The target was acylphosphatase from Euacanthomorphacea.

Target sequence: MNLSVVLFCLLNVVMSGNKLTSVDFEIFGNVQGVCFRMYTEDHGRSLGLSGWVKNTRQGTVIGQIQGPQEKVNEMKNWLKNVGSPSSRIDRAVFSNERDLSNMEIHGFSTRY

Starting minibinder sequence: MSIKEKIDLWRDTNLAVDDLQHRIMKEAKKNGDKKLAKLADKIFKKIFAVLKKIKKELEKEAQ

Predicted complex (target, then binder):
Amino acid sequence: MNLSVVLFCLLNVVMSGNKLTSVDFEIFGNVQGVCFRMYTEDHGRSLGLSGWVKNTRQGTVIGQIQGPQEKVNEMKNWLKNVGSPSSRIDRAVFSNERDLSNMEIHGFSTRY
Amino acid sequence: MSIKEKIDLWRDTNLAVDDLQHRIMKEAKKNGDKKLAKLADKIFKKIFAVLKKIKKELEKEAQ
């Protein structure tokens, strides 16, 4: 394998990790009363993501996450399969997934 | 009160208690106050257990 092929593969890995994306989410289950919003904020921030998270009157948790696509995908997995320690996640719905030229949201906040 | 009004009150109450839990737990984490975090966890688990029982009774009344 020559150096040109190695550099091409490395460039493709680097370029795929630079794409910024936005996705909305709604999480169903036992997800209120279990600090879900606090853990979502903390995990999102640890991944370098921006966004917001809120409870609904219907008993779900909704929000939006933005950042590098790889980190957004990691966060989607956490929202679907992990959540806060006491939560039970029955279903995660992701929508409005789109590419960003620039970040639209700065920081990660809880909404009331 | 109508059943609809009782359910609406339950939803508003549940959200308000969740907001209180969030604020207390976030402050406890910010200050490294493990005693407050442990106490709040214990208390809020009891409060949410009561709220779940009330929800179940309202669901029975609605059916």

None of these binders was made or assayed; all structures and effects on binding are computed predictions.

The first mutant carried R11Q, and its predicted consequence for complex formation was a gain. In the binder's first helix, R11 had placed a positive charge close to target R57, whereas Q11 formed a hydrogen bond with that residue. Exchanging a repulsion for a neutral polar contact probably accounted for the improvement. This mutant became the current lead.

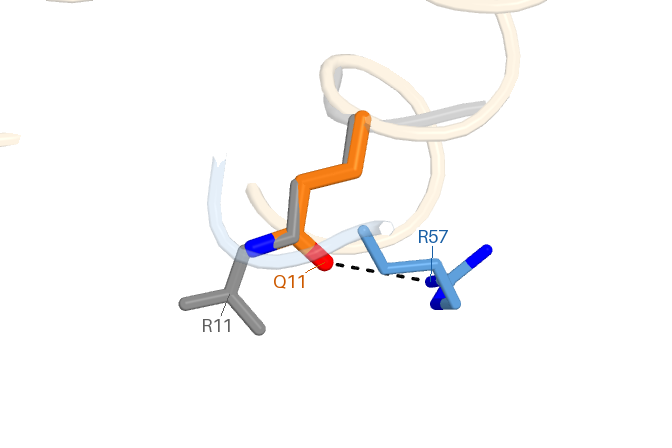
R11Q beside target R57, with the old side chain in gray, the new one in orange and the target in blue. Only one of the repeated predictions is pictured each time, with dashes for its possible hydrogen bonds; some don't hold up in repeat predictions, and the text doesn't count them.

The current lead was next modified through D18Y, and its predicted affinity fell sharply. D18, in the first helix, had formed a salt bridge with target R37 and hydrogen bonds with target N55 and the backbone of G33. With tyrosine, the complex could not be modelled reliably. A bulky, uncharged ring was presumably a poor substitute for a small carboxylate in this polar site, and the change was discarded.

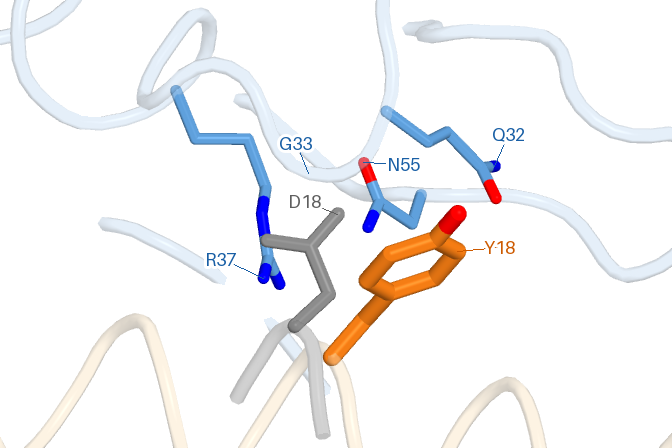
D18Y with target Q32, G33, R37 and N55.

The computed effect of D12E on binding was neutral. The first-helix residue D12 had formed a salt bridge with target R57, but the longer glutamate only grazed it. Binder Q11 meanwhile traded its side-chain hydrogen bond with R57 for close contact with that residue and hydrogen bonds to the target backbone at T56 and R57. This rearrangement may have offset the lost bridge. The current lead kept D12.

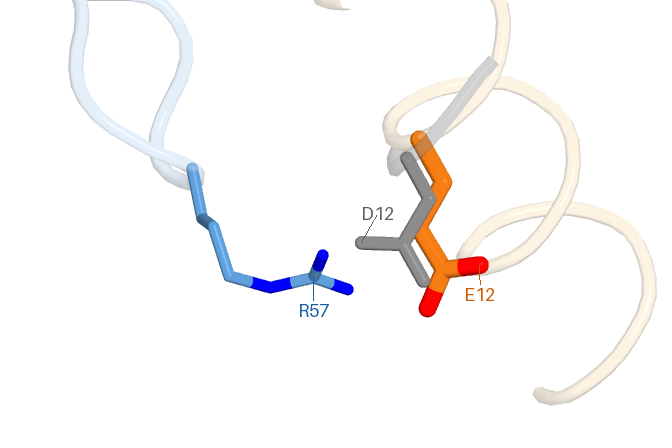
D12E beside target R57.

After D18N, predicted binding was greatly reduced, and the mutant was set aside. No dependable bound structure emerged to replace the contacts of D18 with target G33, R37 and N55. Asparagine is nearly the size of aspartate and can still form hydrogen bonds, but it lacks the charge. The result suggested that the carboxylate itself mattered, probably as a partner for R37.

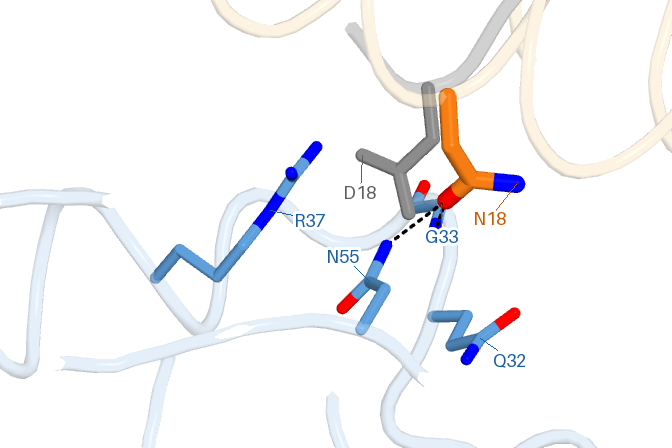
D18N with target Q32, G33, R37 and N55.

For D18Q, the modelled consequence was a large loss of binding, again without a reliable placement on the target. Glutamine offers the same neutral amide as asparagine on a longer side chain, and the extra reach did not compensate. Tyrosine, asparagine and glutamine all lacked the negative charge, the simplest explanation for their shared outcome. D18 was retained.

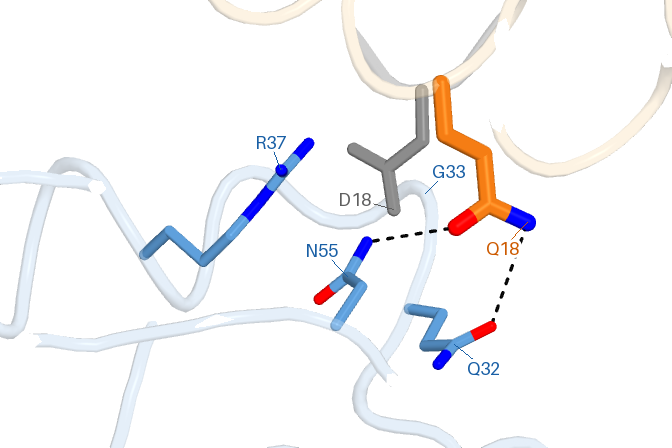
D18Q with target Q32, G33, R37 and N55.

With H22T, the binder's predicted affinity rose substantially. H22, further along the first helix, had rested against target R37, M38, T110 and Y112 and hydrogen-bonded to Y112. The smaller threonine stayed against Y112 and formed a hydrogen bond with R37. Binder K26 also gained contact with target M38 and no longer lay near the like charge of target R45. A compact hydroxyl-bearing residue apparently fitted better than the imidazole ring, despite touching less of the target. This mutant became the current lead.

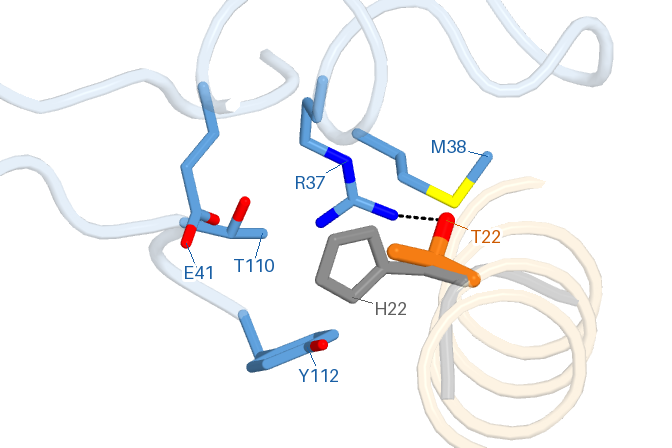
H22T among target R37, M38, E41, T110 and Y112.

The joint effect of L15I, D18N and Q21E on predicted binding was strongly detrimental. In the current lead's first helix, L15 lay against target N55, T56 and R57, D18 bridged to target R37, and Q21 rested on target C35. The mutant yielded no trustworthy complex and was dropped. D18N had caused a comparable loss alone and was probably sufficient here, so little could be concluded about the other changes.

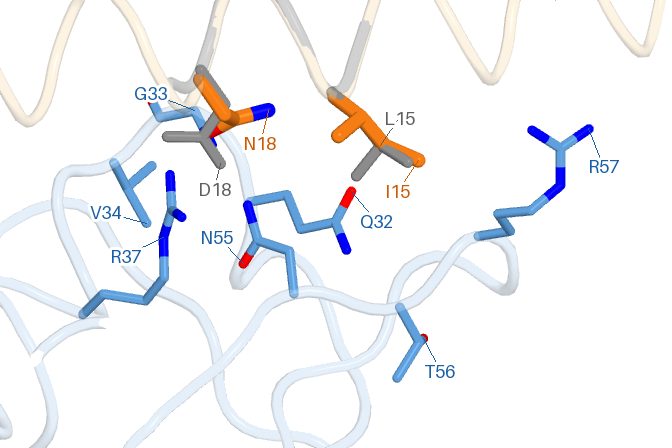
D18N and L15I laid onto the earlier design's pose, near target G33, R37, N55, T56 and R57.

Following R23K, computed binding was essentially unchanged. Arginine and lysine at this first-helix position both lay against target Y112. Each has a long aliphatic stem and a positive tip, and the aromatic ring seemed to accept either. The current lead stayed as it was.

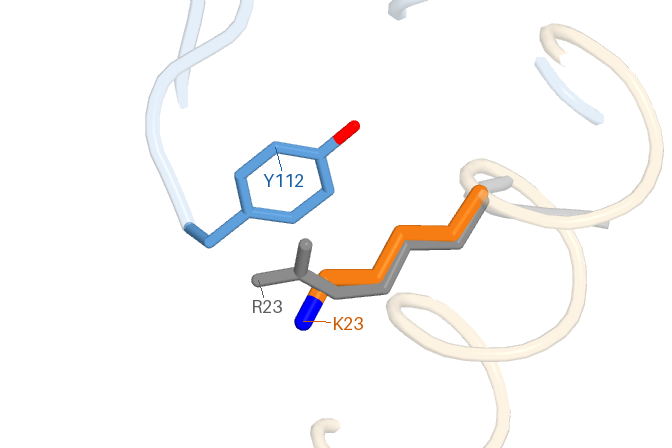
R23K beside target Y112.

Combining D12H, L15I and K45E brought a predicted loss in binding. H12 made a hydrogen bond to target R57 in place of a salt bridge, and I15 kept the contact with R57 but lost those with target N55 and T56. In the binder's second helix, K45 had only brushed target S86, and E45 made no lasting contact. Binder D8 lost its salt bridge to R57, while Q11 shifted its hydrogen bond from R57 to target Q32. New contacts of Q11 with R57 and of D18 with target G33 evidently did not compensate. Weaker charge pairing and a poorer fit of the branched isoleucine were both plausible causes, but could not be separated. None of the changes was kept.

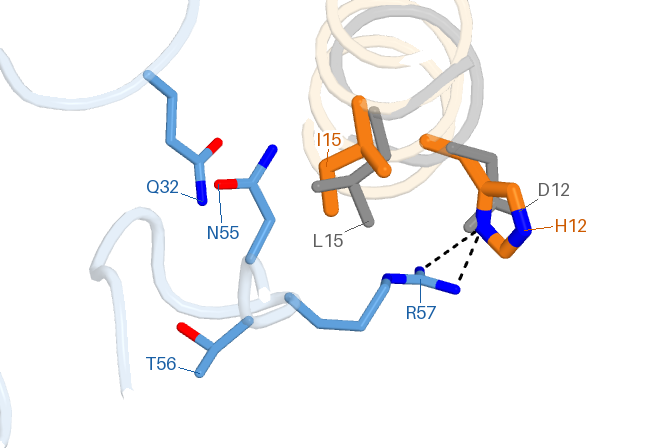
L15I and D12H with target Q32, N55, T56 and R57.

When the binder was modified through N14D, D18P and K29M, its expected affinity dropped steeply. All of these first-helix positions had made polar contacts: N14 a hydrogen bond with target Q32, D18 its network around target R37, and K29 a salt bridge with target D42. No credible bound arrangement was found. Proline removed the carboxylate at position 18 and also tends to disrupt helices, making it a likely contributor, although it was not tested alone. The mutant was discarded.

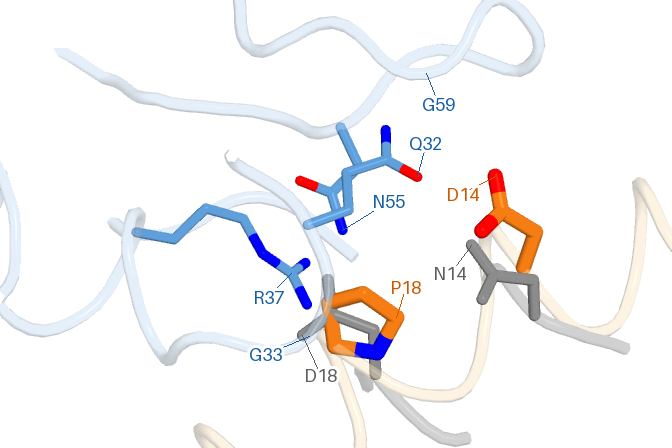
D18P and N14D laid onto the earlier design's pose, near target Q32, G33, R37, N55 and G59.

The modelled effect of D18Q, D19V and M25F together was severely detrimental, and the binder's position on the target was left uncertain. Like its neighbor D18, D19 had formed a salt bridge with target R37, and it also touched target Y112. M25 had lain against target C35 and M38. The mutant thus lacked both acidic partners of R37, but D18Q alone could have explained the loss, leaving the valine and phenylalanine unassessed. The current lead was retained.

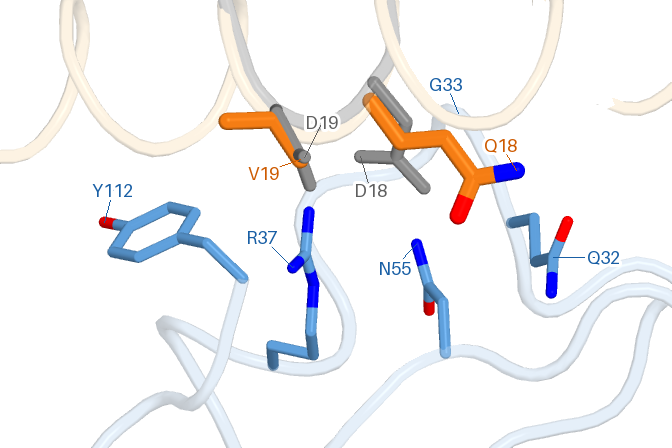
D18Q and D19V laid onto the earlier design's pose, near target Q32, G33, R37, N55 and Y112.

Binding after F48W was predicted to be reduced. F48 reached from the second helix to target G33, and tryptophan made the same contact. The contacts therefore did not explain the decline, although the larger indole may have fitted less easily against the target's loop. Phenylalanine was kept.

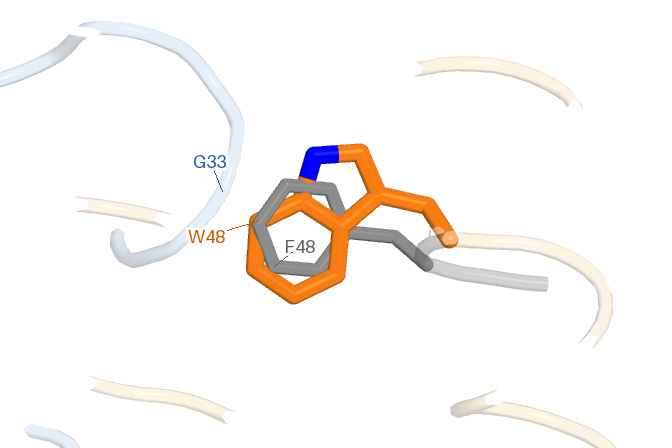
F48W beside target G33.

For K35E, the computed consequence for complex formation was no appreciable difference. Neither lysine nor glutamate at this second-helix position of the binder engaged the target persistently, which probably explained why reversing the charge was tolerated. The change was not carried forward.

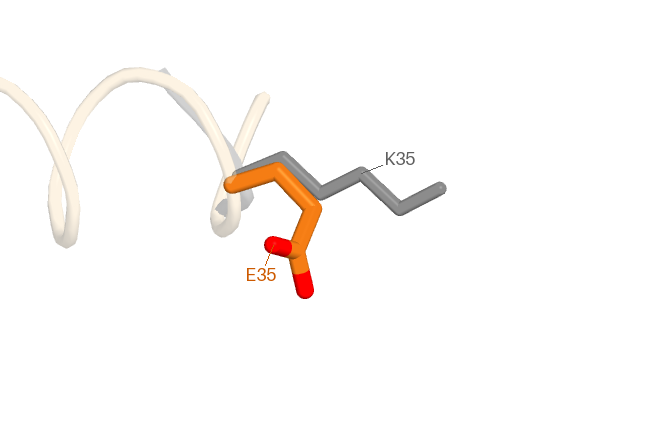
K35E, with no target residue close enough to be drawn.

The current lead was then modified through V17A, R23K and A40G, and its predicted affinity rose. Binder positions 17, in the first helix, and 40, in the second, had no stable target contact before or after, and K23 lay against target Y112 as arginine had. The only new contact was a hydrogen bond from binder Q11 to the backbone of target R57. Since R23K alone had been neutral, the smaller side chains may have subtly altered how the helices settled, but no single change could be credited. All were carried into the current lead.

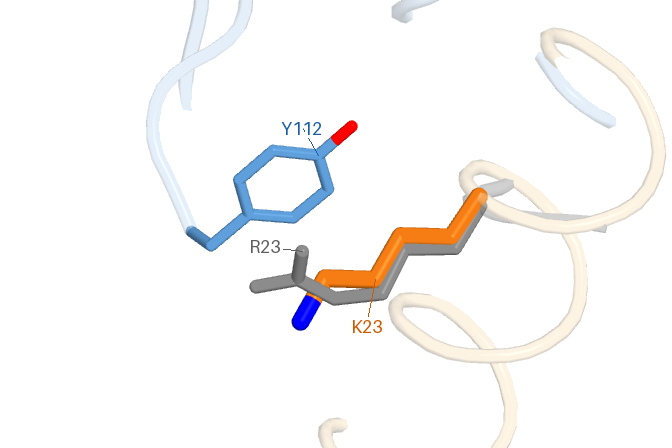
R23K beside target Y112.

The effect of D19W on predicted binding was highly detrimental. D19 had paired with target R37 while resting against target Y112, and the tryptophan mutant gave no reliable complex. Loss of the negative charge, crowding by the large ring, or both could have been responsible. The current lead kept D19.

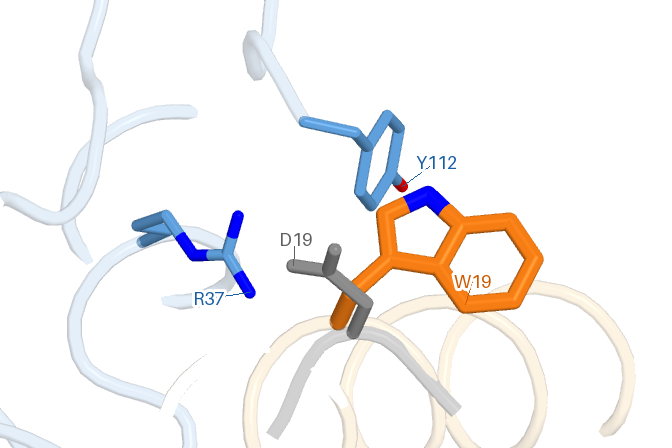
D19W laid onto the earlier design's pose, near target R37 and Y112.

After D8L, modelled binding remained about the same. D8, early in the first helix, had formed a salt bridge with target R57, which leucine scarcely reached, and binder Q11 also lost its side-chain hydrogen bond to R57. These losses did not account for the neutral result, though binder D12 may have supplied enough charge pairing on its own. The change was not adopted.

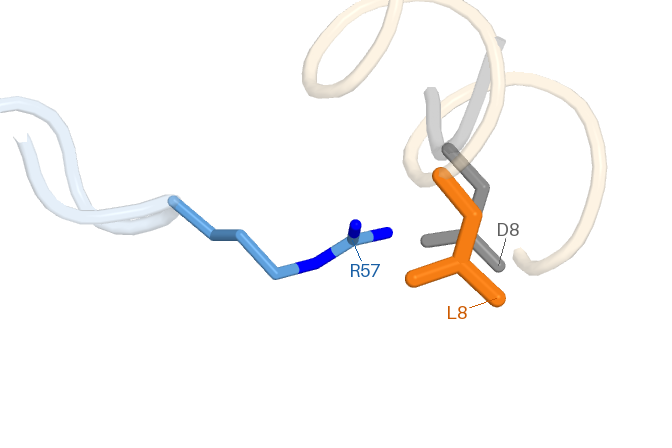
D8L beside target R57.

The best design overall carried R11Q, V17A, H22T, R23K and A40G. It was predicted to bind far better than the starting binder, with a confidently modelled interface.

Final sequence: MSIKEKIDLWQDTNLAADDLQTKIMKEAKKNGDKKLAKLGDKIFKKIFAVLKKIKKELEKEAQ

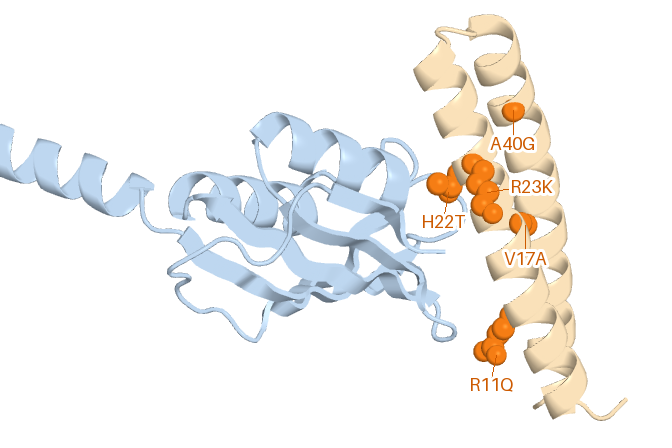
The final complex, with the target in pale blue, the binder in pale orange and side chains that differ from the start as orange spheres.

Overall, the predictions favored a helix that surrounds target R37 with compact polar side chains: aspartate at binder position 18, which also reaches target G33 and N55, aspartate at 19, and threonine rather than histidine at 22. Near target R57, they favored glutamine over arginine at binder position 11, while the salt bridges from D8 and D12 each appeared dispensable singly. Against target Y112, either lysine or arginine served at binder position 23.

The best model also retained binder N14 at target Q32, L15 against N55 to R57, Q21 and M25 around C35, and K26 and K29 paired with target E41 and D42, although none of these was varied alone. The predictions argued against placing arginine at position 11 next to R57, enlarging binder F48 to tryptophan over G33, introducing a bulky ring at position 19 and, most consistently, removing the carboxylate at position 18.